# Substitutions in a minibinder against a Haploplasma Fic family protein

The target, a Fic family protein from Haploplasma: MEKDLLEMHKNHLKNLMHEKRITDISFFNECFLPAYTYDAVSLEGKSKIPYEEVKKLIKYGEIARFDKREQKEVLNHVNCYNQILKWTSAKKDLTEDMIKDLHEMLMKDILVGGVYRNVNIQILGAIHQPPDYIKVYDRMKKLFSDQDLDNMNYFDKGIYLHAMIAKIHPFLDGNGRLTRLILNFYLIKSGHIPITIPLDSRTEYFNAIDIFKEQKDIMPLKLFIKNMLNKRYEELIDELEVEC

The starting binder, 66 residues long: MEEEKWWIINVASINLLSPEELREVERKGRKQSEELMSKFRAKGWSAELSIEQLGDRLIFVIIFRR

## The site

In the starting model, the binder's first strand pairs backbone to backbone with the target's Asn120 and Gln122, while its first helix rests against the target's Gln122 and Leu124. Binder Ser13 and Leu16 meet a target loop running from Gly45 to Lys48. Binder Asp56 and Arg57 form salt bridges with the target's Arg69 and Asp173, respectively.

All structures and binding changes here are computed, and none is measured in the lab. Each round makes one substitution in the running best, initially the starting binder.

## Round 1: Aspartate in place of Lys28

With aspartate in place of Lys28, predicted binding strength is far lower than for the running best. This helix lysine only grazes the target's Leu124, and the variant cannot be placed reliably. The charge is reversed, but so slight a contact does not explain the loss.

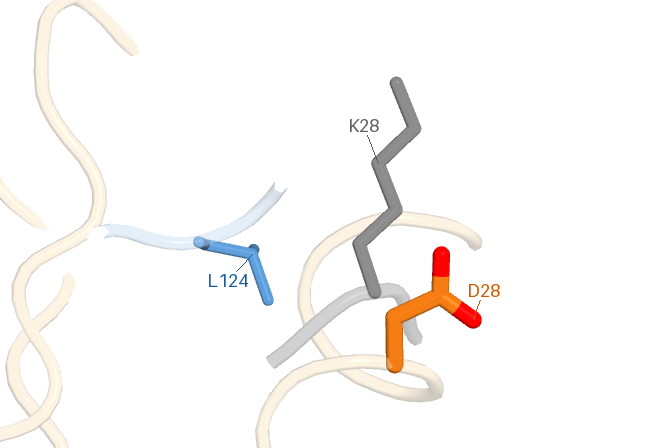
Aspartate (orange) in place of Lys28 (gray), with the target's Leu124 (blue). The close-ups each come from a single predicted structure, whose polar contacts are dashed; a bond that most other predictions lack is treated as absent in the text.

## Round 2: Lysine in place of Ile9

With lysine in place of Ile9, predicted affinity falls sharply. The isoleucine, on the first strand, lies against the target's Gln122 and Leu124, whereas the variant has no dependable binding position. A charged side chain probably suits this largely nonpolar contact poorly.

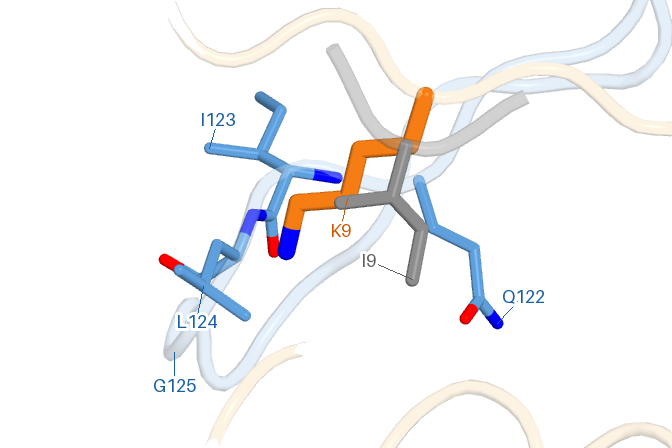
Lysine in place of Ile9, laid onto the earlier pose, with the target's Gln122 to Gly125.

## Round 3: Glutamate in place of Lys28

The computed outcome of glutamate in place of Lys28 is a large loss of binding. The lysine's light touch on the target's Leu124 again gives way to an uncertain placement. Both acids fare badly, suggesting that charge matters more than length.

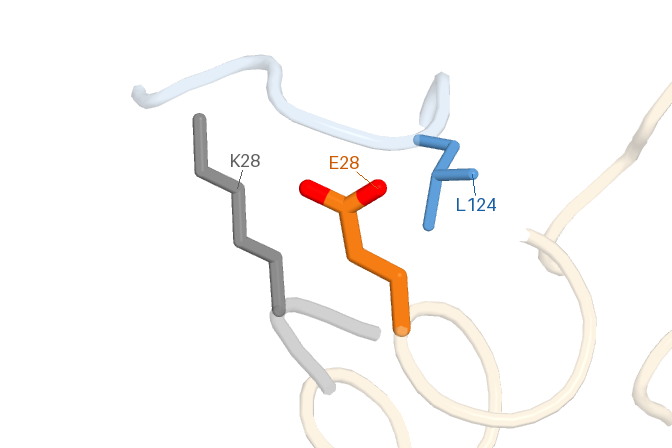
Glutamate in place of Lys28, with the target's Leu124.

## Round 4: Tyrosine in place of Leu36

With tyrosine in place of Leu36, the modelled grip is looser than before. This helix leucine rests on the target's Gln122, and the variant finds no convincing arrangement. The ring may be too bulky here. The starting binder remains the running best.

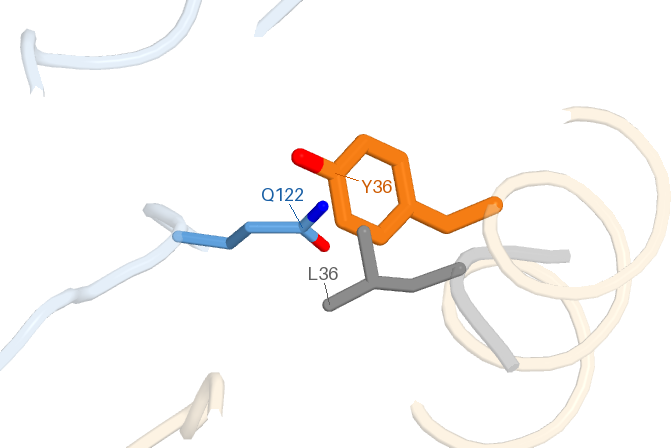
Tyrosine in place of Leu36, with the target's Gln122.

## Round 5: Phenylalanine in place of Leu16

With phenylalanine in place of Leu16, predicted binding strength seems level with the running best. The loop leucine contacts the target's Lys46, Ser47 and Lys48, with a backbone hydrogen bond to Lys48. Phenylalanine trades Lys46 for Gly45 and loses that bond. New backbone bonds from binder Asn10 to the target's Gln122 and Leu124 may compensate. Leucine stays.

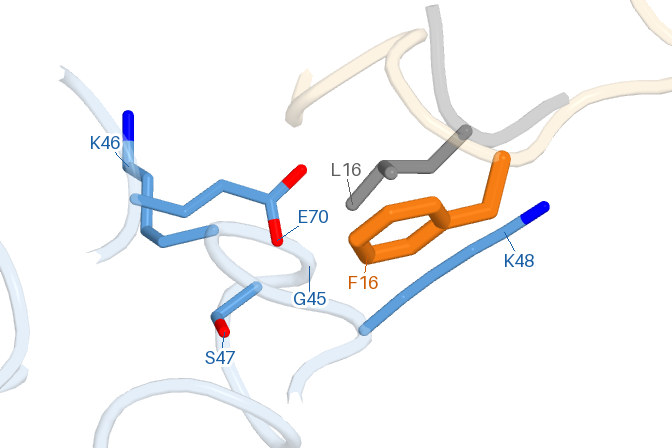
Phenylalanine in place of Leu16, with the target's Gly45 to Lys48 and Glu70.

## Round 6: Tyrosine in place of Trp7

With tyrosine in place of Trp7, predicted affinity rises sharply. On the first strand, tryptophan touches the target's Asn120 and Gln122, while tyrosine keeps only Asn120. The smaller ring may sit more easily beside the paired strands, though the contacts alone do not explain the gain. Tyr7 is carried forward.

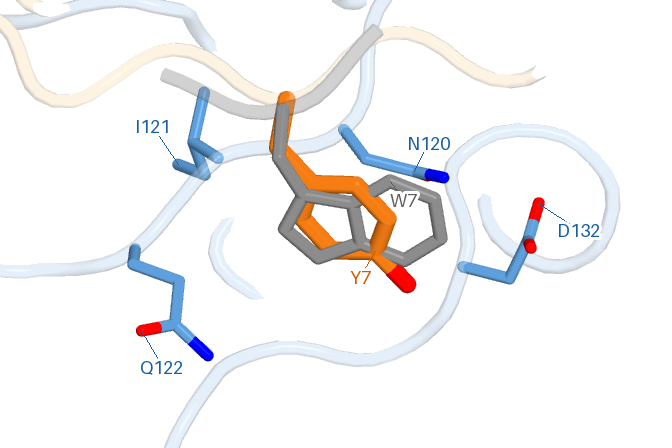
Tyrosine in place of Trp7, with the target's Asn120, Ile121, Gln122 and Asp132.

## Round 7: Methionine in place of Arg57

The computed outcome of methionine in place of Arg57 is a loss of binding. On the third strand, arginine's salt bridge with the target's Asp173 becomes a simple packing contact. In this pose, packing apparently cannot repay the lost attraction, and arginine stays.

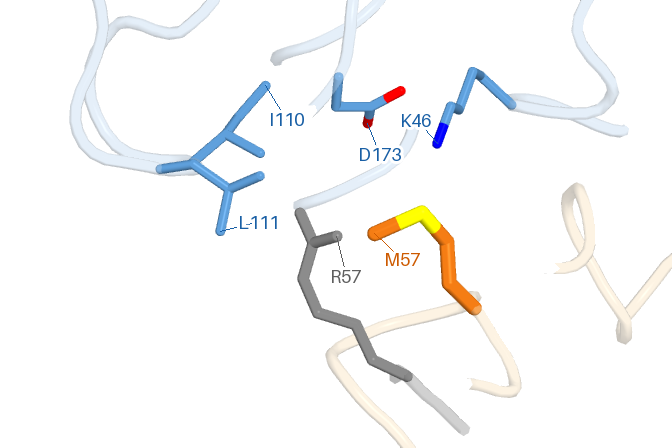
Methionine in place of Arg57, with the target's Lys46, Ile110, Leu111 and Asp173.

## Round 8: Glycine in place of Ala12

With glycine in place of Ala12, the modelled grip loosens. The loop alanine brushes the target's Lys46 and Asp173, while glycine makes no lasting contact. Binder Asp56 also loses its salt bridge with the target's Arg69. Glycine's flexibility may unsettle the loop and its neighbours.

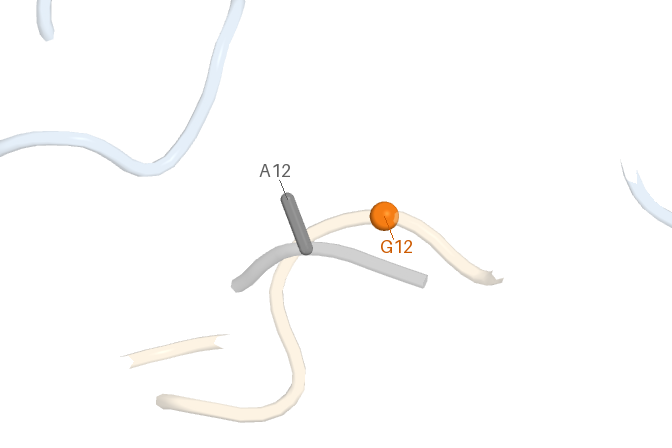
Glycine in place of Ala12, with the old binder laid onto the new pose.

## Round 9: Phenylalanine in place of Leu16

With phenylalanine in place of Leu16, now alongside Tyr7, predicted binding strength is lower than for the running best. Leucine here touches the target's Lys46, Ser47, Lys48 and Glu70. Phenylalanine keeps only Lys48, without the backbone hydrogen bond. The ring gives up more contact than in round 5, which may explain the different result.

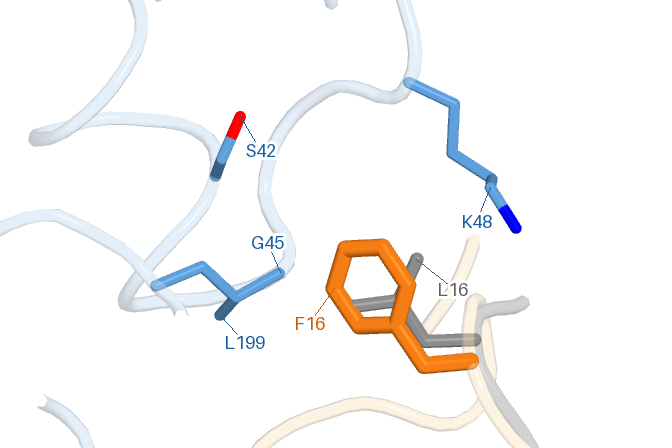
Phenylalanine in place of Leu16, the old binder laid onto the new pose, with the target's Ser42, Gly45, Lys48 and Leu199.

## Round 10: Proline in place of Val11

With proline in place of Val11, predicted affinity rises greatly. This loop position moves from the target's Leu124 to Ile123, and the binder shifts. Binder Lys5 now meets the target's Val119, and binder Trp6 its Asn120 and Ile121, while binder Ile8 loses its backbone bond to Asn120. Proline restricts the backbone and may favor this new alignment of the strands. Pro11 joins Tyr7 in the running best.

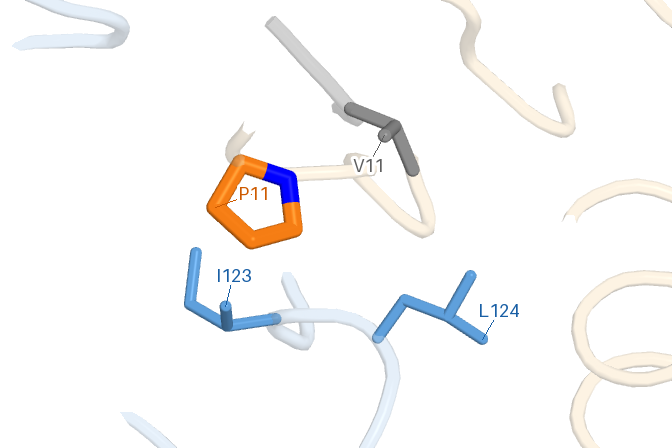
Proline in place of Val11, the old binder laid onto the new pose, with the target's Ile123 and Leu124.

## Round 11: Lysine in place of Leu16

The expected outcome of lysine in place of Leu16 is a loss of binding. Lysine gains a hydrogen bond to the backbone of the target's Ser47, but gives up the Lys46 contact and the bond to Lys48. Binder Ser13 also loses its bonds to the target's Gly45 and Arg69. Another positive charge is probably unwelcome beside the target's lysines.

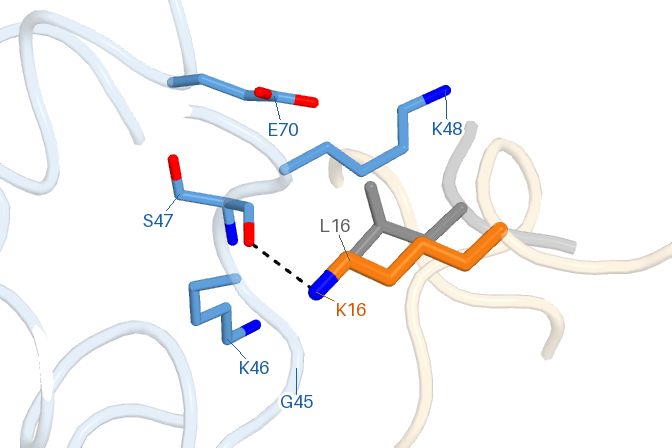
Lysine in place of Leu16, with the target's Gly45 to Lys48 and Glu70.

## Round 12: Methionine in place of Arg57

With methionine in place of Arg57, now alongside Pro11, the modelled grip is tighter than before. In the shifted pose, arginine still pairs with the target's Asp173 but also presses against its positively charged Lys46. Methionine touches only Asp173, and the backbone of binder Pro11 gains a hydrogen bond to that lysine. Relief of a repulsion not seen in round 7 plausibly outweighs the lost salt bridge. Met57 is carried forward.

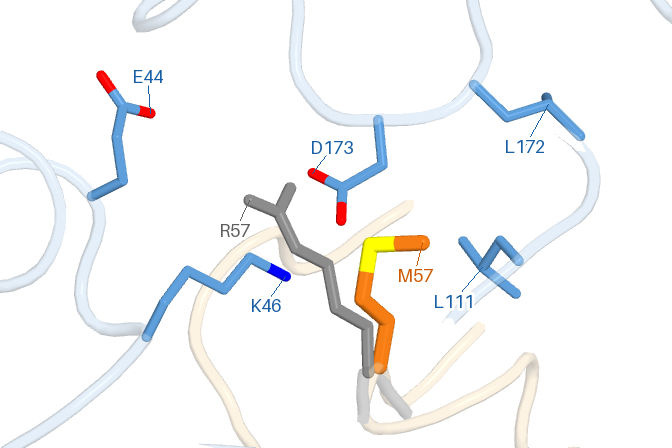
Methionine in place of Arg57, with the target's Glu44, Lys46, Leu111, Leu172 and Asp173.

## Round 13: Phenylalanine in place of Ile8

With phenylalanine in place of Ile8, predicted binding strength is far lower than for the running best. This first-strand side chain leaves the target's Leu124 for Gln122, and binder Trp6 and Gln32 lose their respective packing and hydrogen bond with that glutamine. The ring seems to crowd out its neighbours.

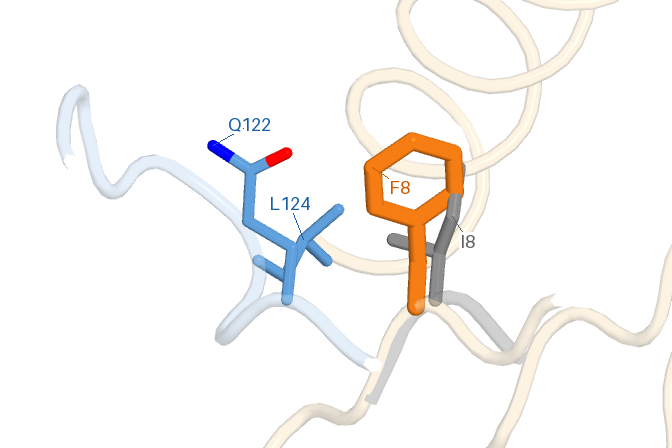
Phenylalanine in place of Ile8, with the target's Gln122 and Leu124.

## Round 14: Tryptophan in place of Met57

With tryptophan in place of Met57, predicted affinity falls steeply. Tryptophan keeps the target's Asp173 and also reaches Leu111 and Leu172. However, binder Leu54 loses contact with the target's Leu172, and binder Asp56 loses its salt bridge with the target's Lys46. The larger side chain apparently displaces contacts worth more than it adds.

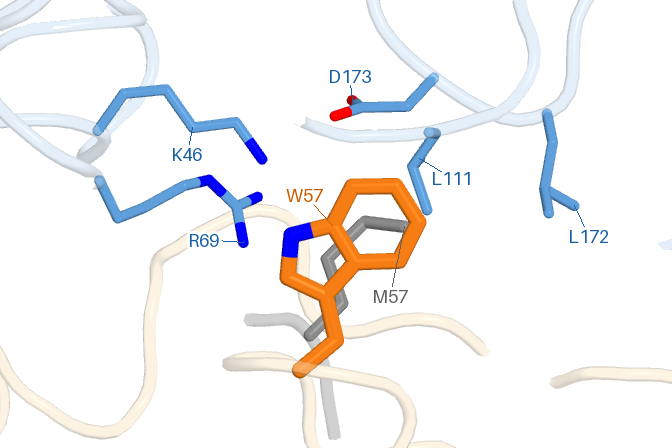
Tryptophan in place of Met57, with the target's Lys46, Arg69, Leu111, Leu172 and Asp173.

## Round 15: Valine in place of Asn10

The computed outcome of valine in place of Asn10 is no real change in binding. Both residues lie against the target's Leu124 from the first strand, so asparagine's polar amide seems to add little. The running best is unchanged.

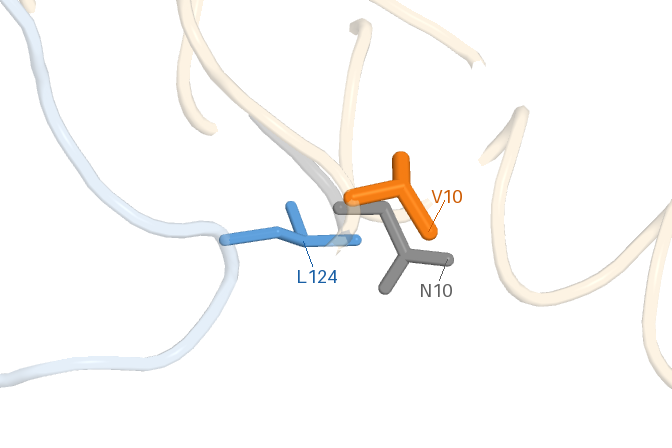
Valine in place of Asn10, with the target's Leu124.

## Round 16: Tyrosine in place of Asn10

With tyrosine in place of Asn10, the modelled grip is about as tight as before. Contact with the target's Leu124 persists. Binder Asp56 loses its salt bridge with the target's Lys46 but also escapes the like charges of Glu73 and Asp173, changes that may cancel. Asparagine stays.

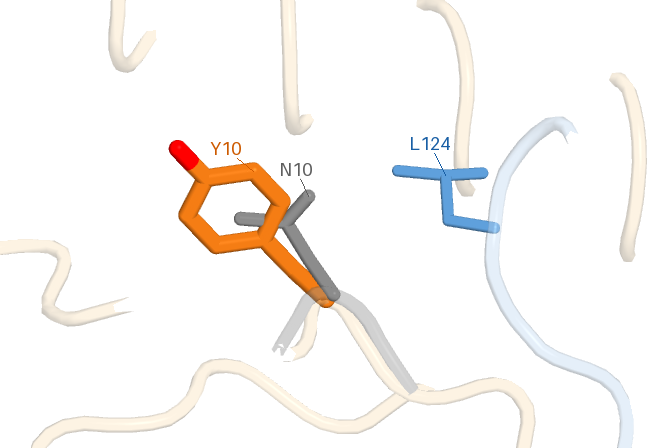
Tyrosine in place of Asn10, with the target's Leu124.

## The overall best

The best design carries tyrosine in place of Trp7, proline in place of Val11 and methionine in place of Arg57. It is predicted to bind far better than the start, with a confidently modelled interface.

Its sequence: MEEEKWYIINPASINLLSPEELREVERKGRKQSEELMSKFRAKGWSAELSIEQLGDMLIFVIIFRR

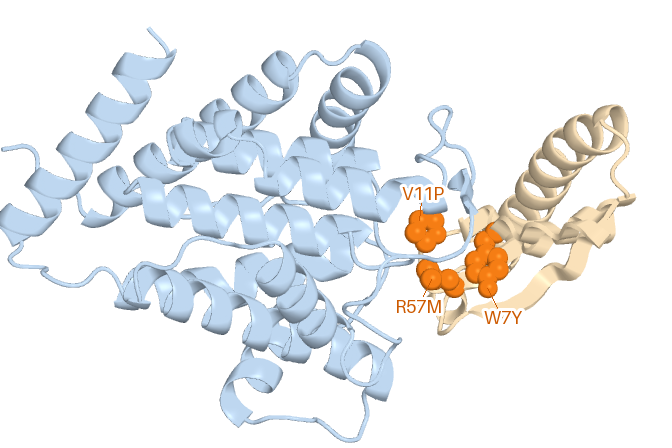
The whole final complex, target pale blue and binder pale orange, with side chains that differ from the start as orange spheres.

## What this target wants

The predictions favor a binder strand that pairs with the target's Asn120 to Leu124, here through the backbones of Tyr7 and Ile9. On the binder, they prefer tyrosine to tryptophan at 7, isoleucines at 8 and 9, and proline at 11. Position 10 accepts asparagine, valine or tyrosine. Binder Trp6 and Gln32 also contact this stretch, although neither is varied.

Near the target's Lys46 and Lys48, the models favor moderately sized, uncharged side chains: leucine at binder position 16 and methionine at 57, the latter only once Pro11 is present.

The predictions disfavor acids at binder position 28, lysine at 9 or 16, glycine at 12, and aromatic rings at 8, 36 or 57, while phenylalanine at 16 is neutral at best. The results at 9, 12, 28 and 36 come from before the binder shifts, and position 57 shows that a preference can change with the pose.